# Antibody contacts with a Microgenomates peptidase U32

The target is a peptidase U32 from the Microgenomates group, possibly a single domain of the protein. Its site combines several strands with adjoining loops, and the binder is an antibody Fv. All structures and binding effects here are computed estimates awaiting experimental confirmation.

Target sequence: MFKIGTVSKYYEKTGVSIVTLISDLSINDSIRVMDRLKDSIQPKIEYIQIGFKKVSFAPKGETVAIKFDEQIKEGSEIFRG

Starting Fv: VH: QVQLVQSGAEVKKPGSSVKVSCKASGGSIRSRDISWVRQAPGQGLEWMGWIFPLDGDTNYAQKFQGRVIITADESSNTAYMELNSLKSEDTAVYYCAKYGYEYVPYSGNLVGAYLDIWGQGTMVTVSS VL: DIVLTQTPLSLPVSLGDQASISCRSSQSLLDSDGNTFLHWYLQKPGQSPKLLIYKVSNRFSGVPDRFSGSGSGTDFTLKISRVEAEDLGVYFCSQTTSGGIVTFGAGTKLELK

Predicted complex (target, then binder):
Amino acid sequence: MFKIGTVSKYYEKTGVSIVTLISDLSINDSIRVMDRLKDSIQPKIEYIQIGFKKVSFAPKGETVAIKFDEQIKEGSEIFRG
Amino acid sequence: QVQLVQSGAEVKKPGSSVKVSCKASGGSIRSRDISWVRQAPGQGLEWMGWIFPLDGDTNYAQKFQGRVIITADESSNTAYMELNSLKSEDTAVYYCAKYGYEYVPYSGNLVGAYLDIWGQGTMVTVSS
Amino acid sequence: DIVLTQTPLSLPVSLGDQASISCRSSQSLLDSDGNTFLHWYLQKPGQSPKLLIYKVSNRFSGVPDRFSGSGSGTDFTLKISRVEAEDLGVYFCSQTTSGGIVTFGAGTKLELK
């Protein structure tokens, strides 16, 4: 499992997670999200947004908005695989 | 830290075109919106448009529609602004600038922005 | 279209003075989500503009705390508590839409008496 980043902010009304990426992210990546209580889910990415644009790929080092198809707890860690 | 370095000053005749470059160092601009802003001598700042280099998408200010072409070359980490059919009133310093983003709900969207890093400017003089 | 009107256009000061610059928007800048993307830039003589204040009141990195921004809706103010020589130049208020469209005020020149 590759760590992608940590959810620094979660907006409940929109379902959007804010993440600073420590690894590249593609829209089709298989994702696992783990909260502080070690509960994990495997949500699908609905979209990734950089700046004004929705993108299919976001490079390492960017801060991005990610919409998952499930609710996310703020502070959760995101992994690929 | 990203730095933006622009091409040198140009003197142009009316009716010609100019293409100003904006090369980034210290980080990639491929996933960052780049804006162009100009300033006529003794006057204020005027936004011209932006580009998202990764996919080449642009948004132009209405005043410049049809005369401005903003492009980017991802491999050289460089953005370009071309202004066509130059007139004397196009005499100005032309700046490139990078957006900084704040991801918050804003007008039904996910992001607000500001211009956080600016190039040094390129003087373009249009005269007979 | 949003128009930003700055007053005054020229502000003569002595070093150590408090300075106050106004920016008025033709439309409310408070969006439906409660945010306002109104910013302040300083252009020192012979230099490019630099970001000072973003989102009404937030100082950008490295900006001294003698700079403060305030306001809401249509009326915004930049204050400098004690003007120093390096503060001289032209101050621009600016608004950025969620689509990245940028509007500038005409500028306020802060200059010595």

Numbering is sequential along each chain and follows no antibody scheme. Each round mutates the template, the best design so far.

## The CDR-H1 edge and the CDR-H3 core

Round 1 combines heavy-chain R32→Y + light-chain S98→Y. R32 forms a salt bridge with target E62, while S98 grazes target F52. Computed against the template, the pair is negative for binding. Y32 finds no stable partner, and Y98 stays marginal. Heavy-chain N109 gains hydrogen bonds to target Y47 and Q49, but these apparently cannot offset losing the salt bridge and some nearby packing.

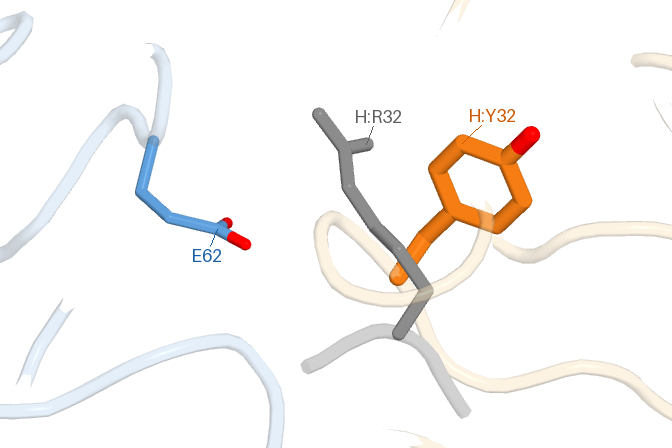
Heavy-chain R32→Y beside target E62, with the old side chain gray, the new one orange and target residues blue. The close-ups each come from a single predicted structure, whose polar contacts are dashed; the description keeps to bonds found in a majority of the models.

Round 2 makes heavy-chain Y99→F + Y103→G + P105→L + light-chain G99→V. Y99 rests on target F52, which G99 only brushes, and P105 lies against target Y11. Y103 packs on target I18, T63 and A65 and hydrogen-bonds to Y11 and the backbones of G51 and T63. According to the structural model, the set greatly decreases binding. The pose shifts and G103 holds nothing, although F99 keeps its packing and L105 makes a backbone hydrogen bond to Y11. Removing the well-connected tyrosine is the likeliest cause, but it is not isolated.

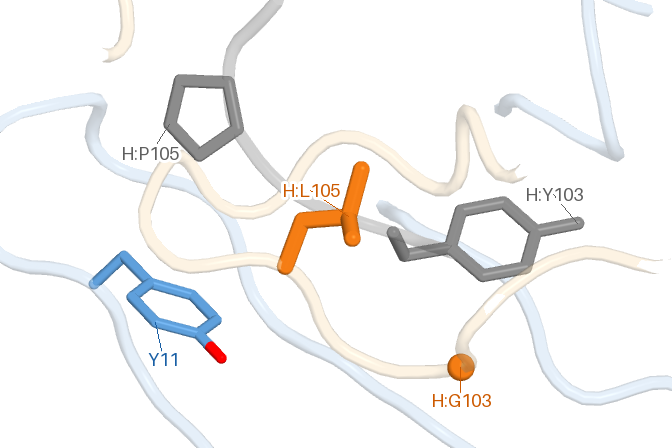
Heavy-chain Y103→G + P105→L near target Y11, with the old binder laid onto the new pose.

Round 3 changes heavy-chain Y101→D, replacing a ring that covers target G51 and F52. The binder bearing it is predicted to stick far worse than the template. No reliable pose emerges, plausibly because a short, charged side chain cannot cover this uncharged patch.

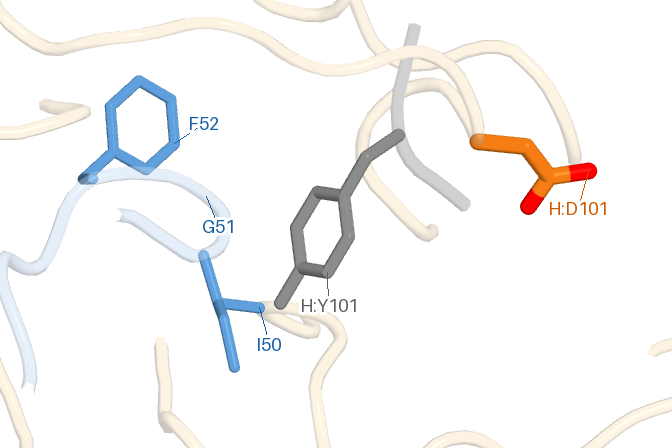
Heavy-chain Y101→D with target I50, G51 and F52.

Round 4 tries light-chain G99→N, at the fringe of target F52. The computed guess is that binding is essentially unchanged. Asparagine remains peripheral, and the backbone hydrogen bond from heavy-chain Y103 to target Y11 disappears at no evident cost. The template stays.

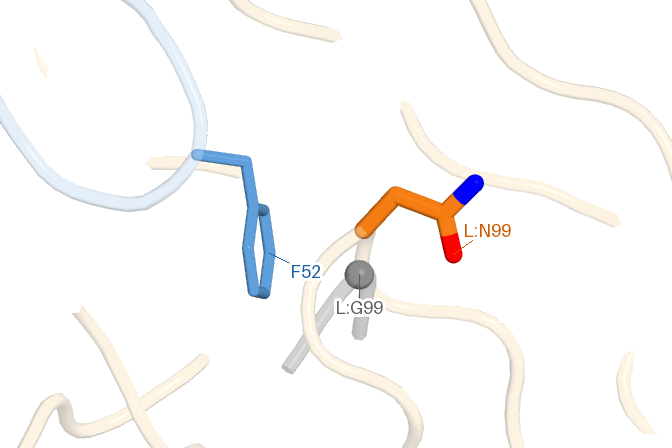
Light-chain G99→N near target F52.

Round 5 pairs heavy-chain S31→T + R32→K. S31 packs against target I50, P59 and E62 and hydrogen-bonds to E62, the salt-bridge partner of R32. Predicted binding by this variant surpasses that of the template, which it replaces. Both mutations conserve the chemistry, a hydroxyl and a positive charge, and keep the same partners. The contacts do not explain the gain.

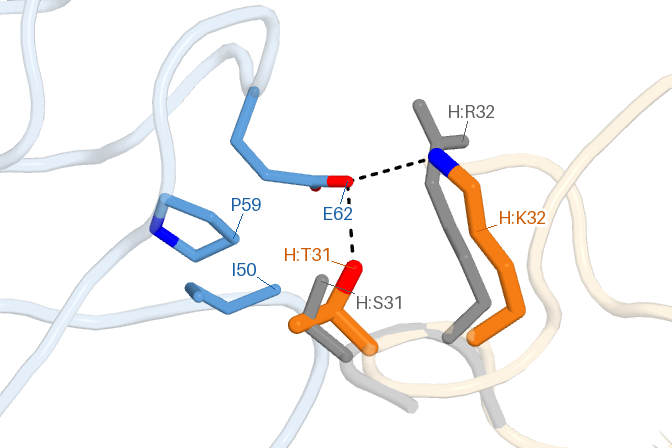
Heavy-chain S31→T + R32→K with target I50, P59 and E62.

## CDR-H3 and the strand face

Round 6 makes heavy-chain Y103→N + P105→T, altering the tyrosine that reaches target I18, T63 and A65 and the proline on target Y11. The computed effect relative to the template is strongly negative for binding. N103 only skims Y11, T105 has no lasting contact, and heavy-chain L110 leaves target V16 and Y47. Small polar side chains seem unable to fill this largely hydrophobic surface.

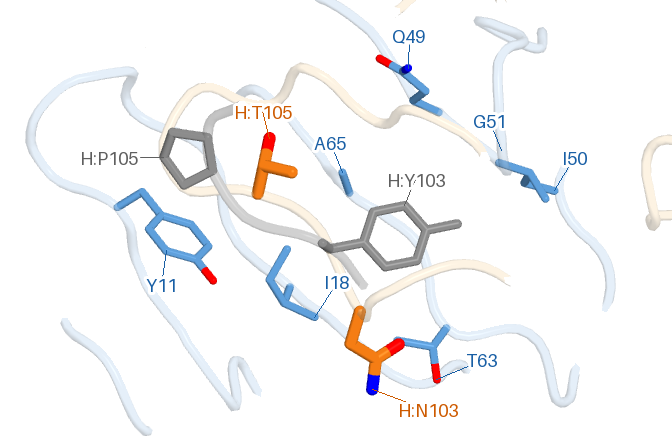
Heavy-chain Y103→N + P105→T with target Y11, I18, Q49, I50, G51, T63 and A65.

Round 7 tests heavy-chain P105→D alone, again at the contact with target Y11. In the structural model, it sharply decreases binding. D105 scarcely reaches Y11, and heavy-chain Y103 loses its packing on target I18 and its hydrogen bonds to Y11 and G51. A carboxylate here probably suits the surface poorly and unsettles the surrounding loop.

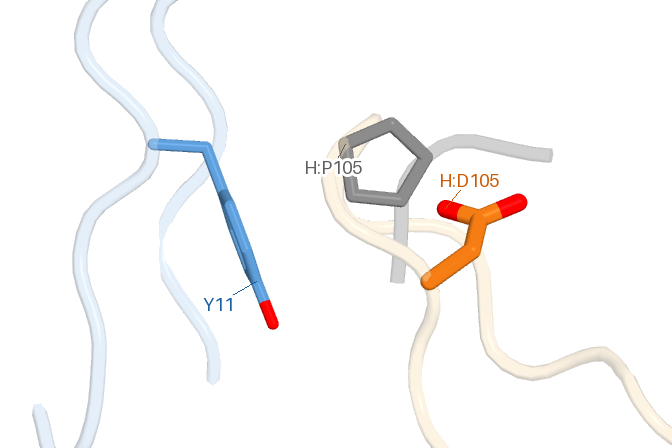
Heavy-chain P105→D beside target Y11.

Round 8 combines heavy-chain Y101→N + Y103→V + V104→I + light-chain S98→W. Y101 covers target G51 and F52, Y103 spans the strands, and V104 and S98 lightly touch target Y11 and F52, respectively. This binder is expected to stick much worse than the template. The pose moves, and of the new residues only V103 holds a contact, with target I18. Losing both tyrosines probably dominates.

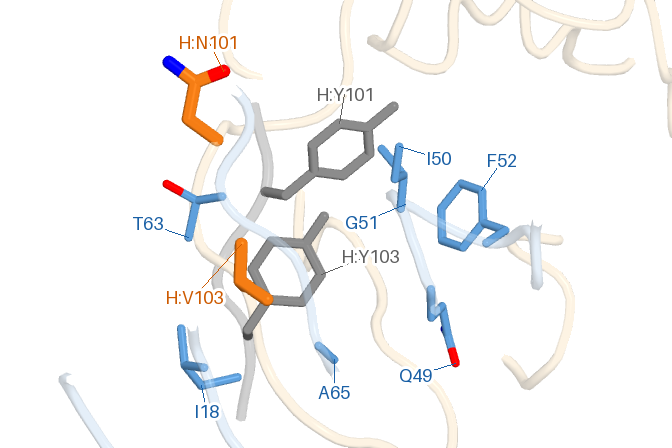
Heavy-chain Y103→V + Y101→N with target I18, Q49, I50, G51, F52, T63 and A65.

Round 9 introduces heavy-chain D33→T + P105→F + Y106→E + G112→I. D33 packs on target F52 and P105 on target Y11, while Y106 and G112 have no steady partners. The prediction is that the set strengthens binding, and it becomes the template. F105 packs on target Y11, V16 and A65 and makes a backbone hydrogen bond to T14. E106 also meets Y11, T33 stays on F52, and I112 makes no firm contact. Broader hydrophobic coverage by F105 is an attractive explanation, though no single mutation can take the credit.

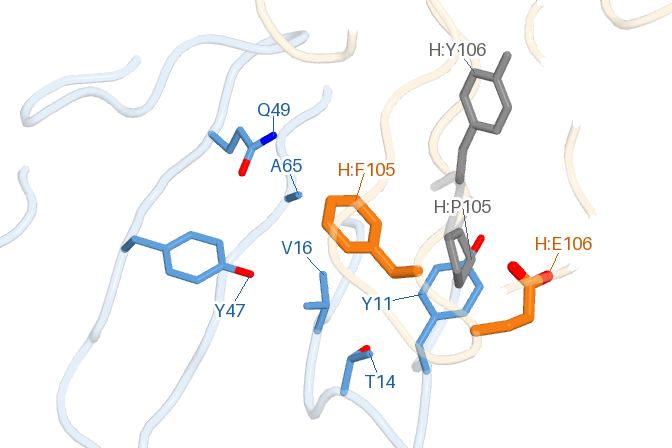
Heavy-chain P105→F + Y106→E with target Y11, T14, V16, Y47, Q49 and A65.

## The E62 edge and neighboring strands

Round 10 reverts heavy-chain T31→S, where threonine touches target I50, P59 and E62. Modelled binding exceeds that of the template, so serine is carried forward. It retains P59 and the hydrogen bond to E62 but gives up I50, while heavy-chain Y103 regains packing on target T63. The reason is unclear, but the result hints that K32 accounts for the gain in round 5.

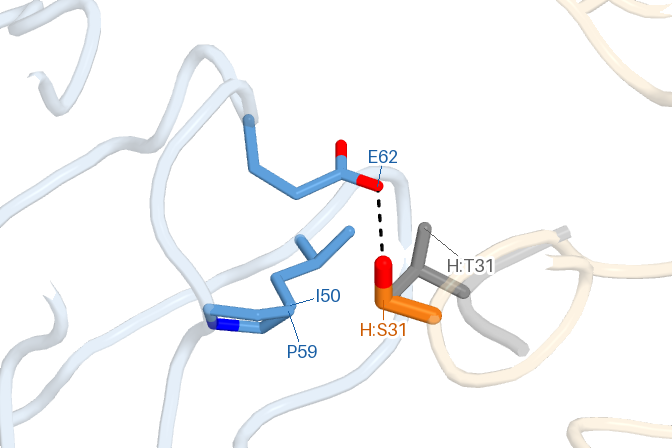
Heavy-chain T31→S with target I50, P59 and E62.

Round 11 makes heavy-chain K32→F, at the salt bridge with target E62. Computed against the template, it is negative for binding. Like tyrosine in round 1, phenylalanine finds no steady contact, suggesting that the positive charge is what matters here.

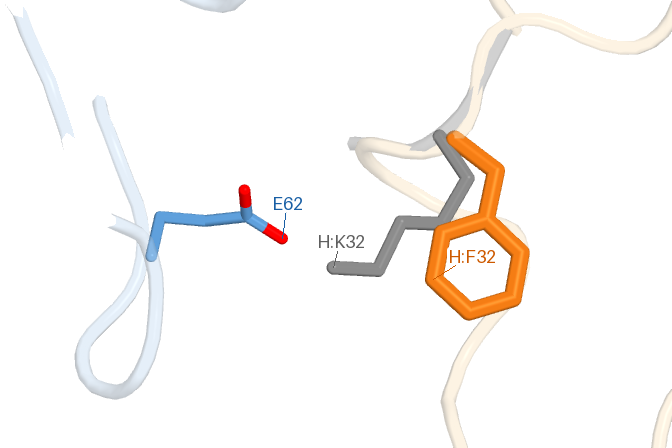
Heavy-chain K32→F beside target E62.

Round 12 isolates heavy-chain Y103→S. The tyrosine now packs on target I18, G51, T63, V64 and A65, with hydrogen bonds to Y11, G51 and T63. According to the model, the mutation decreases binding. S103 merely grazes Y11, so a hydroxyl without the ring's reach and bulk appears insufficient.

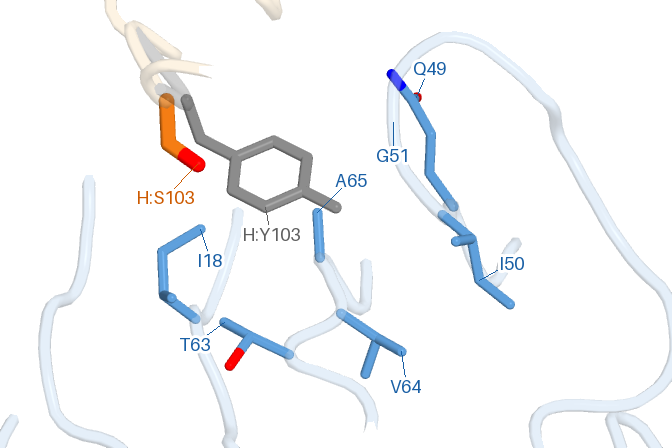
Heavy-chain Y103→S with target I18, Q49, I50, G51, T63, V64 and A65.

## Around target F52

Round 13 combines heavy-chain S31→D + Y99→E + F105→Y + N109→R. S31 hydrogen-bonds to target E62, Y99 rests on target F52, F105 covers target Y11, V16 and A65, and N109 brushes target Y47 and K54. The resulting binder is predicted to stick far worse than the template. D31 puts a negative charge beside E62, E99 hardly reaches F52, Y105 keeps only Y11, and R109 has no stable partner. Heavy-chain Y101 and A113 also leave F52. Repulsion and lost packing probably both contribute.

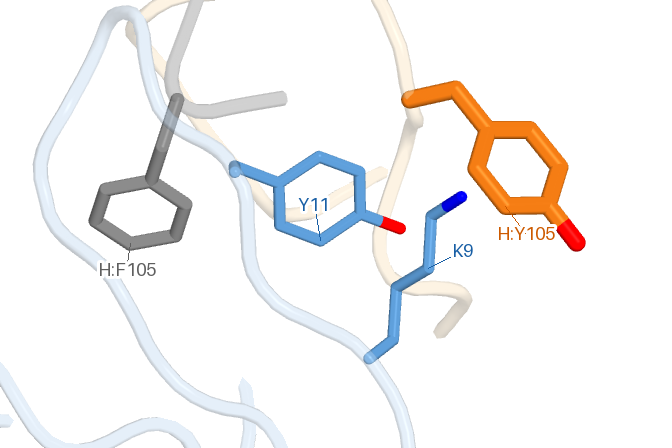
Heavy-chain F105→Y with target K9 and Y11, with the old binder laid onto the new pose.

Round 14 tries heavy-chain T33→S, another residue against target F52. The expectation from the model is that binding stays about the same. Serine keeps the contact, so the methyl group seems dispensable. The template retains T33.

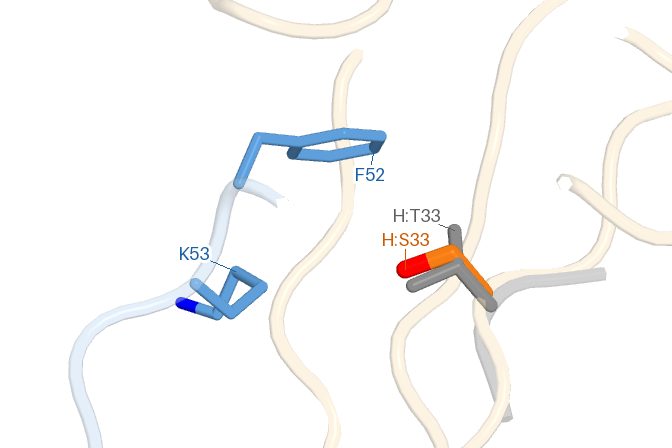
Heavy-chain T33→S with target F52 and K53.

Round 15 makes heavy-chain Y99→Q, replacing a ring that packs on target F52. Predicted binding trails that of the template. Q99 still touches F52, but heavy-chain T33 and Y101 no longer do, despite new hydrogen bonds elsewhere. The tyrosine may help organize the cluster around this target ring.

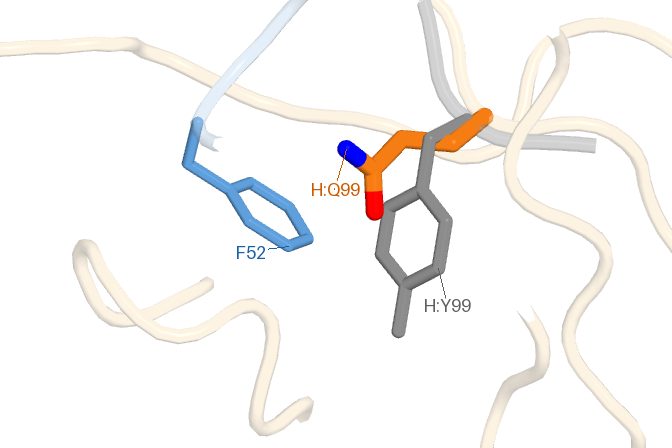
Heavy-chain Y99→Q beside target F52.

## What the target wants

The best design is the round 10 template, predicted to bind far better than the start and with a confidently modelled interface. It carries heavy-chain R32→K + D33→T + P105→F + Y106→E + G112→I.

Final Fv: VH: QVQLVQSGAEVKKPGSSVKVSCKASGGSIRSKTISWVRQAPGQGLEWMGWIFPLDGDTNYAQKFQGRVIITADESSNTAYMELNSLKSEDTAVYYCAKYGYEYVFESGNLVIAYLDIWGQGTMVTVSS VL: DIVLTQTPLSLPVSLGDQASISCRSSQSLLDSDGNTFLHWYLQKPGQSPKLLIYKVSNRFSGVPDRFSGSGSGTDFTLKISRVEAEDLGVYFCSQTTSGGIVTFGAGTKLELK

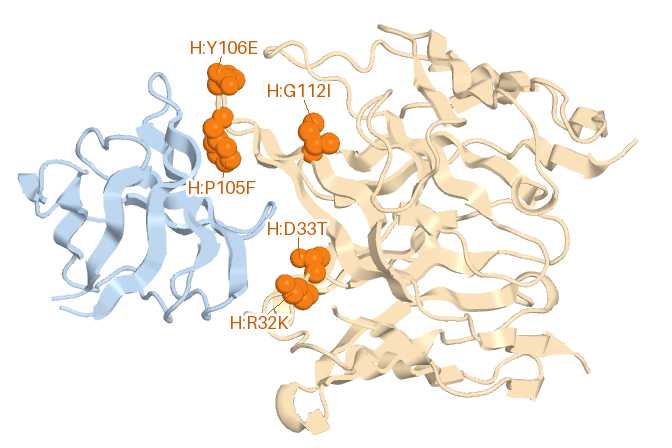
The final complex, with the target pale blue, the binder pale orange and side chains that differ from the start as orange spheres.

The predictions favor aromatic side chains in CDR-H3: heavy-chain Y99 and Y101 around target F52, and Y103 across the strands, where it supplies both packing and hydrogen bonds. Heavy-chain F105 fits over target Y11, V16 and A65, although its benefit is seen only in combination.

At target E62, they favor serine at heavy-chain 31 and a positive charge at 32. Heavy-chain 33 accepts threonine or serine. In CDR-H2, which is never mutated, heavy-chain D55 and D57 pair with target K53, while W50, F52 and L54 add packing. The light-chain positions tried remain peripheral.

The changes to avoid, by these predictions, are shrinking the three CDR-H3 tyrosines, placing aspartate at heavy-chain 101 or 105, swapping the charge at 32 for an aromatic ring, and probably bringing an acid close to target E62.